Researcher: The target is a Crinkler effector protein N-terminal domain-containing protein from Glomeromycetes, and the binder is an antibody Fv.

Target: MLGCIILGEENAFPVDFDTNKTIGHLKGAIKEQAGLVEPAHKLILWRVNIPENEKYEIHEGINIKEMFRGEKLVSDLKTIGQVFKIPPPSEHIHIIVELPATTVLMNRNINILSTI

Starting design: VH: QVQLVQSGAEVKKPGSSVKVSCKASGGIDDNDRISWVRQAPGQGLEWMGWINITNGTKNYAQKFQGRVIITADESSNTAYMELNSLKSEDTAVYYCAKFPDDDDDDDDDDDDDYTDIWGQGTMVTVSS VL: DIVLTQTPLSLPVSLGDQASISCRSSQSVEYYFGDEYFHWYLQKPGQSPKLLIYKVSNRASGVPDRFSGSGSGTDFTLKISRVEAEDLGVYFCSQESLLPRYTFGAGTKLELK

In silico complex, binder last:
């Protein structure tokens, strides 16, 4: 299992995985498990290795690359086994999920319509 | 080539504060962090914290939390370390340093080697 | 906080000797995939410290091949195959932990007998 946390939320959740499936499939599993409304392929995943007892360090606005040496997963076609150490370390956060800026774009579009 | 040039030596009384500057010349990347490390006479190295000059992201060593303030001025490429409530035990040479990061070792075709850069050090003496 | 314990604290040598310095971490330094962020620095008299070995075993630019680093987990070693006069000084081990936070060992003074 991979430990996941959505950026800005307090609680981590486990996601089951098959090492032969892709990062794209993993995004689908994350969406389903967390009940997200955002399209799976638009989820931004960061590979990290954070002990669960340090999860309070993960908050909105943190620089994931600098503070956790996080790696943004840019290829949805790589397999989970190519990206993650197997077995992944127990009692760790392996993925930080960053939601897309859809709400910001919607608010921007609403503002444009209001000023016309 | 980056150089780190620090402000001059200071003599301080107990209970006062000191602010040491560290100017990066020769350019600094968006991801570069400037660390502060001190060394008491005849003693080892103590890391105090770092700052990214470009975006202001910072972190402090637990020992110095509440006493140290690390800041930066991006327009002058200068980092600052302010240490408050000085004691005689704070007498040390204070270094700024750029430690290498992972981006430095990904590009071995360029002159971006995995190297450190240290300032010349600033002696701070705390005495009554 | 991670504590790095260096042994010995003083290492008297003759030129041409083999030298070995140990550093033990209070906990594992494996925070990131593929890499252990454990390093060695040399501080010569009157100078700033300089990176010698990075990520356990990689020599920094300009470091002679008589220097080698090894280890994993909590136990790390720096070796000098044949000590030269320019190698004298204080050696520090160092690590990068989460966020990242840095710690240093107390140092090992390599000096002439």
């Amino acid at each position: 299992m991979l430990g996941c946390i959505i950026l800005g939320e307090e609680n981590a959740f486990p996601v089951d995985f098959d090492t032969n499936k892709t990062i794209g499939h993993l995004k689908g599993a994350i969406k389903e498990q967390a009940g997200l409304v955002e399209p799976a392929h638009k989820l931004i995943l960061w590979r990290v290795n954070i002990p669960e007892n340090e999860k309070y360090e993960i908050h909105e606005g943190i620089n994931i690359k600098e503070m956790f040496r996080g790696e943004k997963l840019v290829s949805d076609l790589k397999t989970i086994g190519q990206v993650f150490k197997i077995p992944p370390p127990s009692e760790h956060i392996h993925i930080i999920v960053e939601l897309p800026a859809t709400t910001v774009l919607m608010n921007r579009n609403i503002n444009i319509l209001s000023t016309i | 080539q980056v150089q780190l040039v620090q402000s001059g030596a200071e003599v301080k009384k107990p209970g006062s504060s000191v602010k040491v500057s560290c100017k990066a010349s020769g350019g600094i990347d968006d991801n570069d962090r400037i660390s502060w490390v001190r060394q008491a006479p005849g003693q080892g190295l103590e890391w105090m914290g770092w700052i990214n000059i470009t975006n202001g992201t910072k972190n402090y060593a637990q020992k110095f939390q509440g006493r140290v303030i690390i800041t930066a001025d991006e327009s002058s490429n200068t980092a600052y370390m302010e240490l408050n409530s000085l004691k005689s035990e704070d007498t040390a040479v204070y270094y700024c340093a750029k430690f290498p990061d992972d981006d430095d070792d990904d590009d071995d075709d360029d002159d971006d080697d995995y190297t450190d850069i240290w300032g010349q050090g600033t002696m701070v003496t705390v005495s009554s | 906080d991670i504590v790095l314990t260096q042994t010995p604290l003083s290492l008297p040598v003759s030129l041409g000797d083999q030298a070995s310095i140990s550093c033990r971490s209070s906990q594992s330094v494996e925070y990131y995939f593929g890499d252990e962020y454990f390093h060695w620095y040399l501080q010569k008299p009157g100078q700033s410290p300089k990176l010698l070995i990075y990520k356990v075993s990689n020599r920094a630019s300009g470091v002679p091949d008589r220097f080698s680093g090894s280890g994993s987990g909590t136990d790390f070693t720096l070796k000098i195959s044949r000590v030269e006069a320019e190698d004298l000084g204080v050696y520090f081990c160092s690590q990068e932990s989460l966020l990242p936070r840095y710690t240093f060992g107390a140092g090992t003074k390599l000096e002439l007998k």

How does it sit?

Modeller: All structures and binding effects here are computed, with no experimental measurements. Numbering is sequential along each chain; HC and LC mark the antibody's heavy and light chains, and unmarked residues are the target's.

HC Asp102 and LC Glu96 form salt bridges with Arg69, which LC Tyr32 and LC Tyr37 also touch. HC Asn52 hydrogen-bonds to Glu66, and HC Trp50 rests on Met67. LC Leu98 and LC Leu99 lie against Phe68, while LC Arg101 pairs with Glu57.

Researcher: What happens with phenylalanine in place of HC Asn52 and glutamine in place of LC Tyr37?

Modeller: The mutant scores below the starting design. The original residues, in CDR-H2 and CDR-L1, engage Glu66 and Arg69, but the mutant cannot be placed reliably, so its contacts offer no explanation.

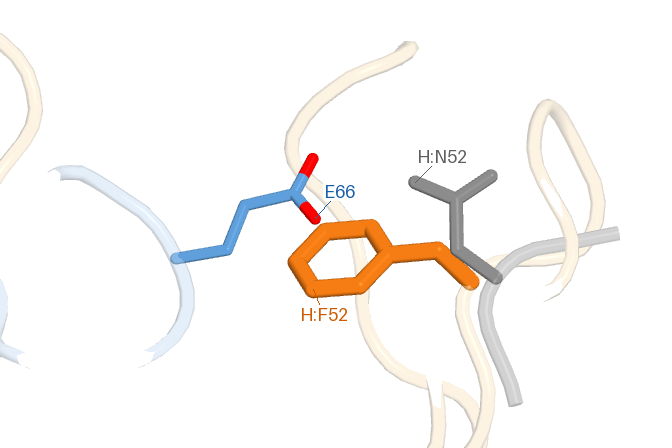
Phenylalanine in place of HC Asn52 near Glu66, with the old side chain gray, the new one orange and target residues blue. In every panel, a dashed line is a polar contact in that particular model; the text follows the consensus of the predictions, so the two can differ.

Researcher: And arginine in place of LC Pro100, in CDR-L3?

Modeller: Predicted binding is improved, and this becomes the parent sequence. Proline only grazes the target, whereas arginine hydrogen-bonds to the Glu66 backbone and lies along Met67 and Arg69. Its reach and hydrogen bonding apparently outweigh having two positive charges close together.

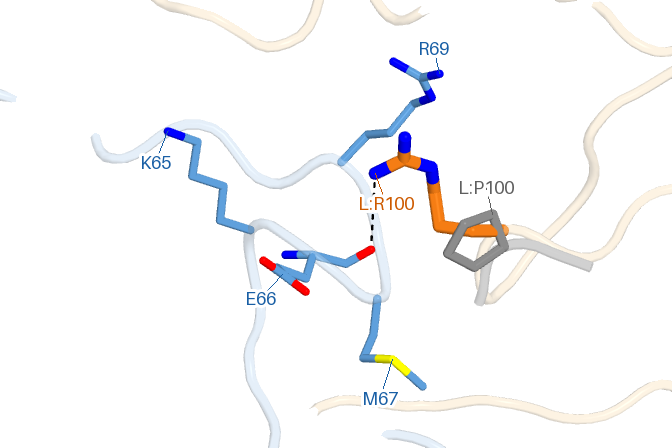
Arginine in place of LC Pro100, with Lys65, Glu66, Met67 and Arg69.

Researcher: What about glutamate in place of LC Tyr31, with proline in place of LC Arg100?

Modeller: That comes out far behind in the prediction. In CDR-L1, glutamate trades tyrosine's contacts with Phe68 and Arg69 for a backbone hydrogen bond to Asn49 and a salt bridge with Lys85. Proline undoes the previous gain, which probably explains part of the drop.

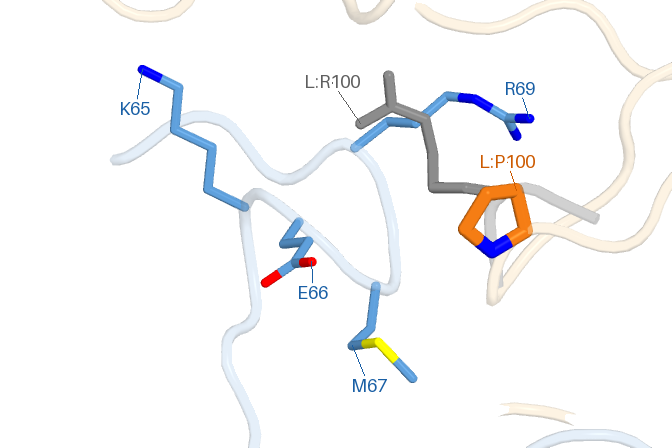
Proline in place of LC Arg100, with Lys65, Glu66, Met67 and Arg69.

Researcher: Asparagine in place of LC Tyr32, and alanine in place of LC Leu99?

Modeller: Predicted affinity is much lower. In this parent sequence, the tyrosine spans Arg47, Val48, Asn49 and Lys85; asparagine keeps only Arg47. Alanine loses leucine's close fit against Glu57, Met67 and Phe68 and its backbone hydrogen bond. Both smaller side chains cover less target, so either could be responsible.

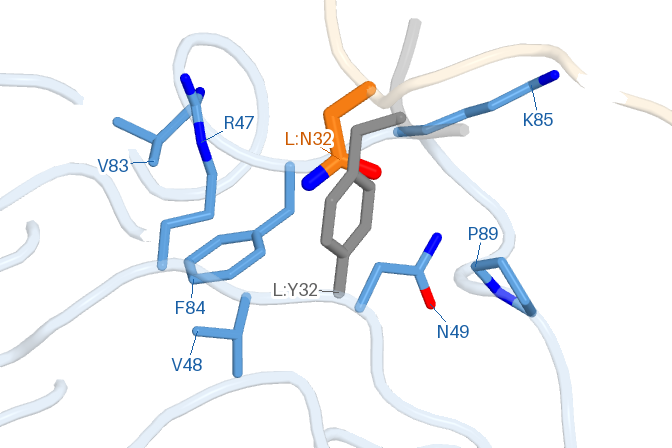
Asparagine in place of LC Tyr32, with Arg47, Val48, Asn49 and Lys85.

Researcher: How about glutamate in place of LC Tyr31 alongside arginine in place of LC Leu99?

Modeller: The pair is predicted to destabilize the complex greatly. Arginine forms a salt bridge with Glu57, but glutamate again gives up tyrosine's Phe68 and Arg69 contacts, and the pose shifts. Both mutants containing this glutamate fare badly, which casts suspicion on it without isolating it.

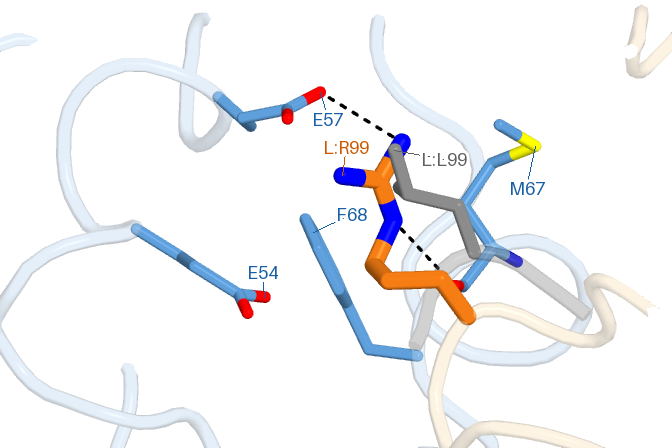
Arginine in place of LC Leu99, with Glu54, Glu57, Met67 and Phe68.

Researcher: What does glutamine in place of HC Asn52 do?

Modeller: Predicted binding is essentially unchanged, so the parent sequence stays. The longer amide still touches Glu66 but loses the hydrogen bond, suggesting that bond is dispensable.

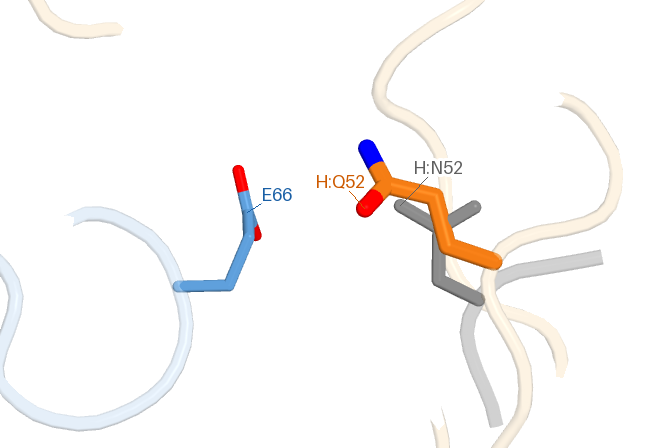
Glutamine in place of HC Asn52, beside Glu66.

Researcher: And tyrosine in place of LC Glu30, in CDR-L1?

Modeller: It scores about level and is not kept. A salt bridge with Lys85 gives way to a hydrogen bond to the Asn49 backbone and contact with Arg69. HC Asp101 and HC Asp102 lose their bridges to Arg69, so gains and losses may cancel.

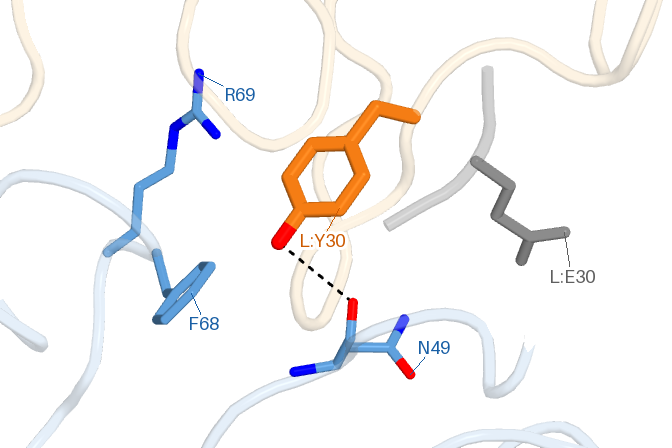
Tyrosine in place of LC Glu30, with Asn49, Phe68 and Arg69, the old binder overlaid on the new pose.

Researcher: Glutamate in place of LC Phe33, with tyrosine in place of LC Leu99?

Modeller: Predicted binding is reduced. In CDR-L1, glutamate touches Lys85 where phenylalanine met Arg47. Tyrosine reaches Ile50 and Pro51 and hydrogen-bonds to Glu54, but leaves Met67, while LC Leu98 loses Glu54 and Phe68. The larger ring may displace its neighbour, though the two mutations cannot be separated.

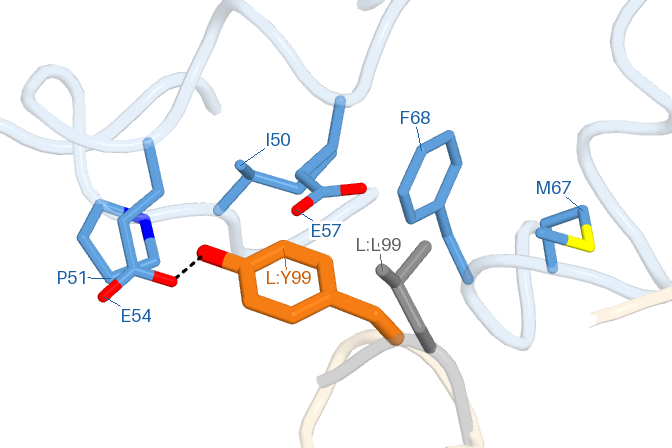
Tyrosine in place of LC Leu99, with Ile50, Pro51, Glu54, Glu57, Met67 and Phe68.

Researcher: What of alanine in place of HC Asp102 and phenylalanine in place of LC Tyr32?

Modeller: This mutant scores below the parent sequence. Alanine removes a CDR-H3 salt bridge to Arg69, although HC Asp103 forms one instead. Phenylalanine retains only Arg47 and loses the hydrogen bond to the Val48 backbone. Tyrosine's hydroxyl may anchor the ring, but the missing charge could also matter.

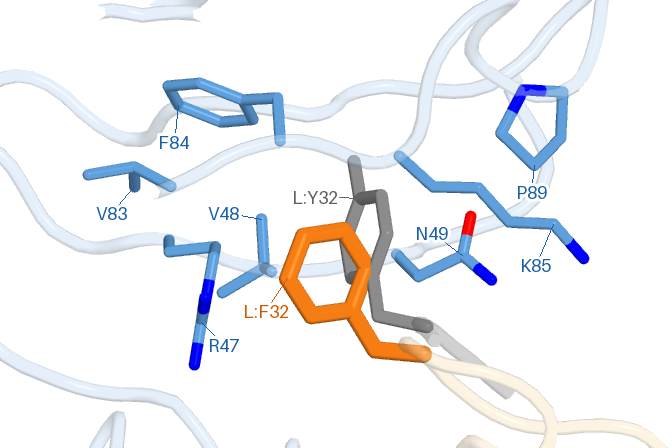
Phenylalanine in place of LC Tyr32, with Arg47, Val48, Asn49 and Lys85.

Researcher: Methionine in place of LC Tyr37?

Modeller: Predicted affinity is about the same, and tyrosine stays. Its ring lies against Arg69 and it makes a hydrogen bond there, while methionine only brushes that residue. Arg69's other partners perhaps suffice.

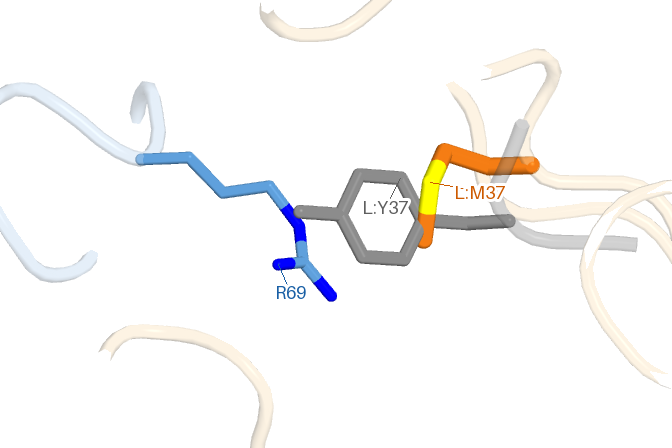
Methionine in place of LC Tyr37, beside Arg69.

Researcher: How do alanine in place of LC Leu98 and leucine in place of LC Arg100 fare?

Modeller: They come out far behind in the prediction. Alanine gives up the close fit against Ile50, Glu54 and Phe68. The new leucine still meets Met67 and Arg69, but its side chain cannot hydrogen-bond to the Glu66 backbone. LC Leu99 also lets go of Met67, so CDR-L3 seems to loosen broadly.

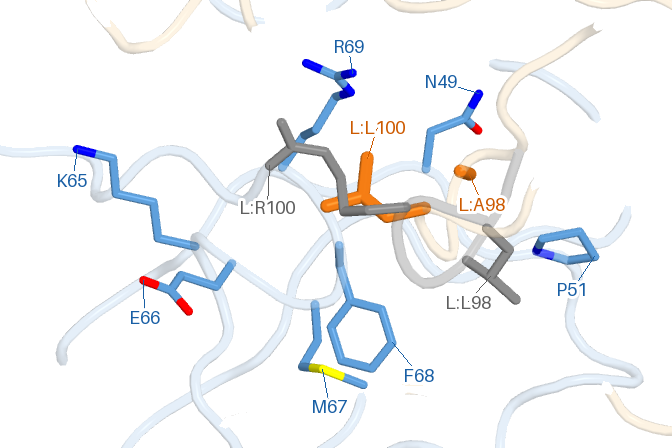
Leucine in place of LC Arg100 and alanine in place of LC Leu98, with Asn49, Glu66, Met67, Phe68 and Arg69.

Researcher: And leucine in place of LC Glu30, with histidine in place of LC Phe33?

Modeller: Predicted affinity is higher, and both enter the parent sequence. The Lys85 salt bridge is exchanged for a backbone hydrogen bond to Asn49, and histidine leaves Arg47 without finding a lasting partner. Elsewhere, HC Trp50 gains Glu66, HC Thr57 gains Met67, and LC Leu98 moves from Glu54 and Phe68 to Asn49. That resettling may help, but the local contacts do not clearly explain the gain.

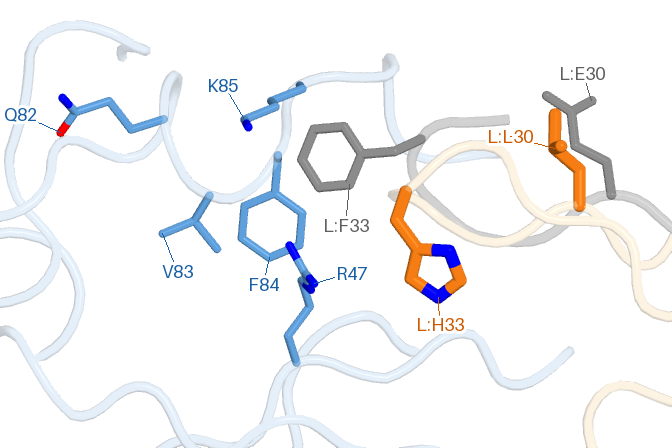
Histidine in place of LC Phe33 and leucine in place of LC Glu30, with Arg47, Phe84 and Lys85.

Researcher: Phenylalanine in place of both HC Asn55 and LC Leu98?

Modeller: Together they are predicted to stabilize the complex, and both are carried forward. LC Phe98 keeps leucine's contacts with Asn49 and Pro51 and adds His92. In CDR-H2, HC Phe55 only skims Glu66, much as asparagine does. The broader ring in CDR-L3 is a plausible contributor, but neither mutation appears alone.

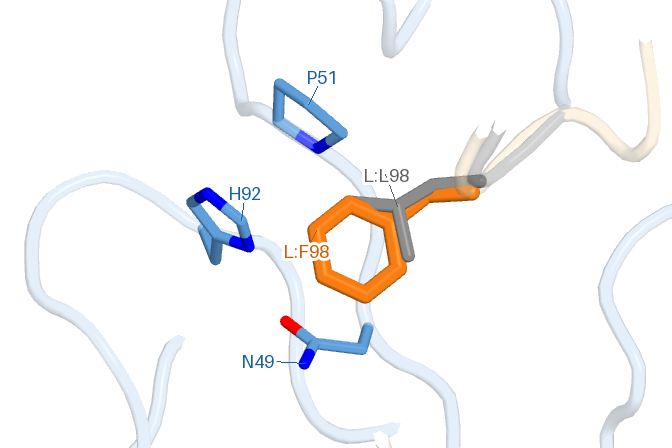
Phenylalanine in place of LC Leu98, with Asn49, Pro51 and His92.

Researcher: What about tryptophan in place of HC Asp101, in CDR-H3?

Modeller: The prediction is roughly a tie, so aspartate remains. Tryptophan forfeits the Arg69 salt bridge and hardly reaches Glu66. Neighbours may compensate, as HC Asp103 pairs with Lys65 and HC Asp104 with Arg47.

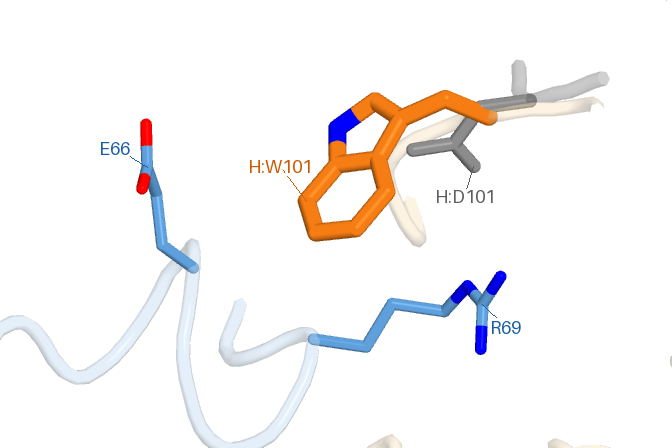
Tryptophan in place of HC Asp101, with Glu66 and Arg69.

Researcher: Serine in place of HC Thr57, with methionine in place of LC Tyr37?

Modeller: Predicted binding is sharply reduced. In CDR-H2, threonine rests against Glu66 and Met67; serine, lacking its methyl group, only hydrogen-bonds to Glu66. Methionine touches Arg69 without tyrosine's hydrogen bond, and CDR-L3 loses contacts with Pro51 and Glu57. Methionine alone is neutral in an earlier parent sequence, which points tentatively to serine or the combination.

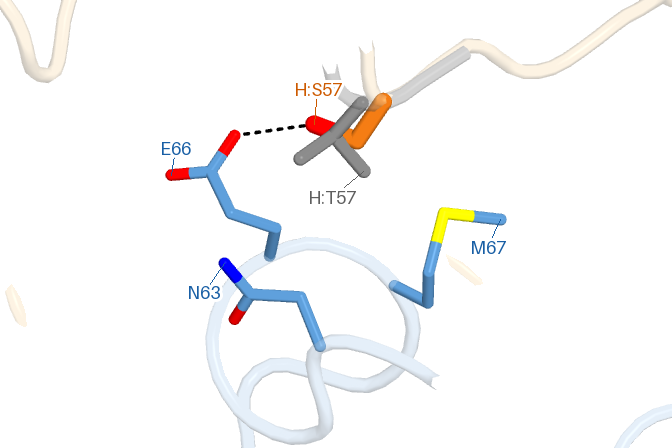
Serine in place of HC Thr57, with Asn63, Glu66 and Met67.

Researcher: Which design is best overall?

Modeller: The one carrying HC Phe55, LC Leu30, LC His33, LC Phe98 and LC Arg100. It scores far above the start, with a confidently predicted interface.

Its sequence: VH: QVQLVQSGAEVKKPGSSVKVSCKASGGIDDNDRISWVRQAPGQGLEWMGWINITFGTKNYAQKFQGRVIITADESSNTAYMELNSLKSEDTAVYYCAKFPDDDDDDDDDDDDDYTDIWGQGTMVTVSS VL: DIVLTQTPLSLPVSLGDQASISCRSSQSVLYYHGDEYFHWYLQKPGQSPKLLIYKVSNRASGVPDRFSGSGSGTDFTLKISRVEAEDLGVYFCSQESFLRRYTFGAGTKLELK

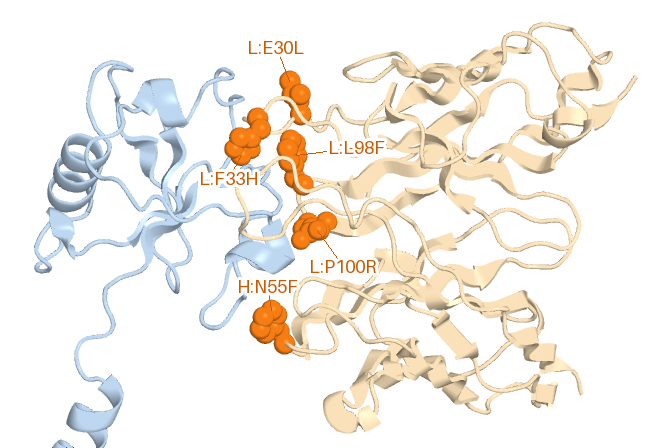
The whole final complex, with the target pale blue, the binder pale orange and side chains that differ from the start as orange spheres.

Researcher: What does this target want from a binder?

Modeller: The predictions favor close coverage of Glu66 through Arg69. The clearest evidence is for LC Arg100, a long side chain that donates a hydrogen bond to the target backbone. Paired mutations suggest a large hydrophobic residue at LC 98 near Pro51 and His92, leucine at LC 99 against Phe68, tyrosines at LC 31 and LC 32, and threonine at HC 57 beside Met67. Acidic residues in CDR-H3 and at LC 96 surround Arg69, though the bridge from HC Asp101 seems replaceable.

The predictions disfavor mutants that shrink LC 32, LC 98 or LC 99, or that replace LC Tyr31 or LC Leu99 with a charged residue, even when a new salt bridge forms.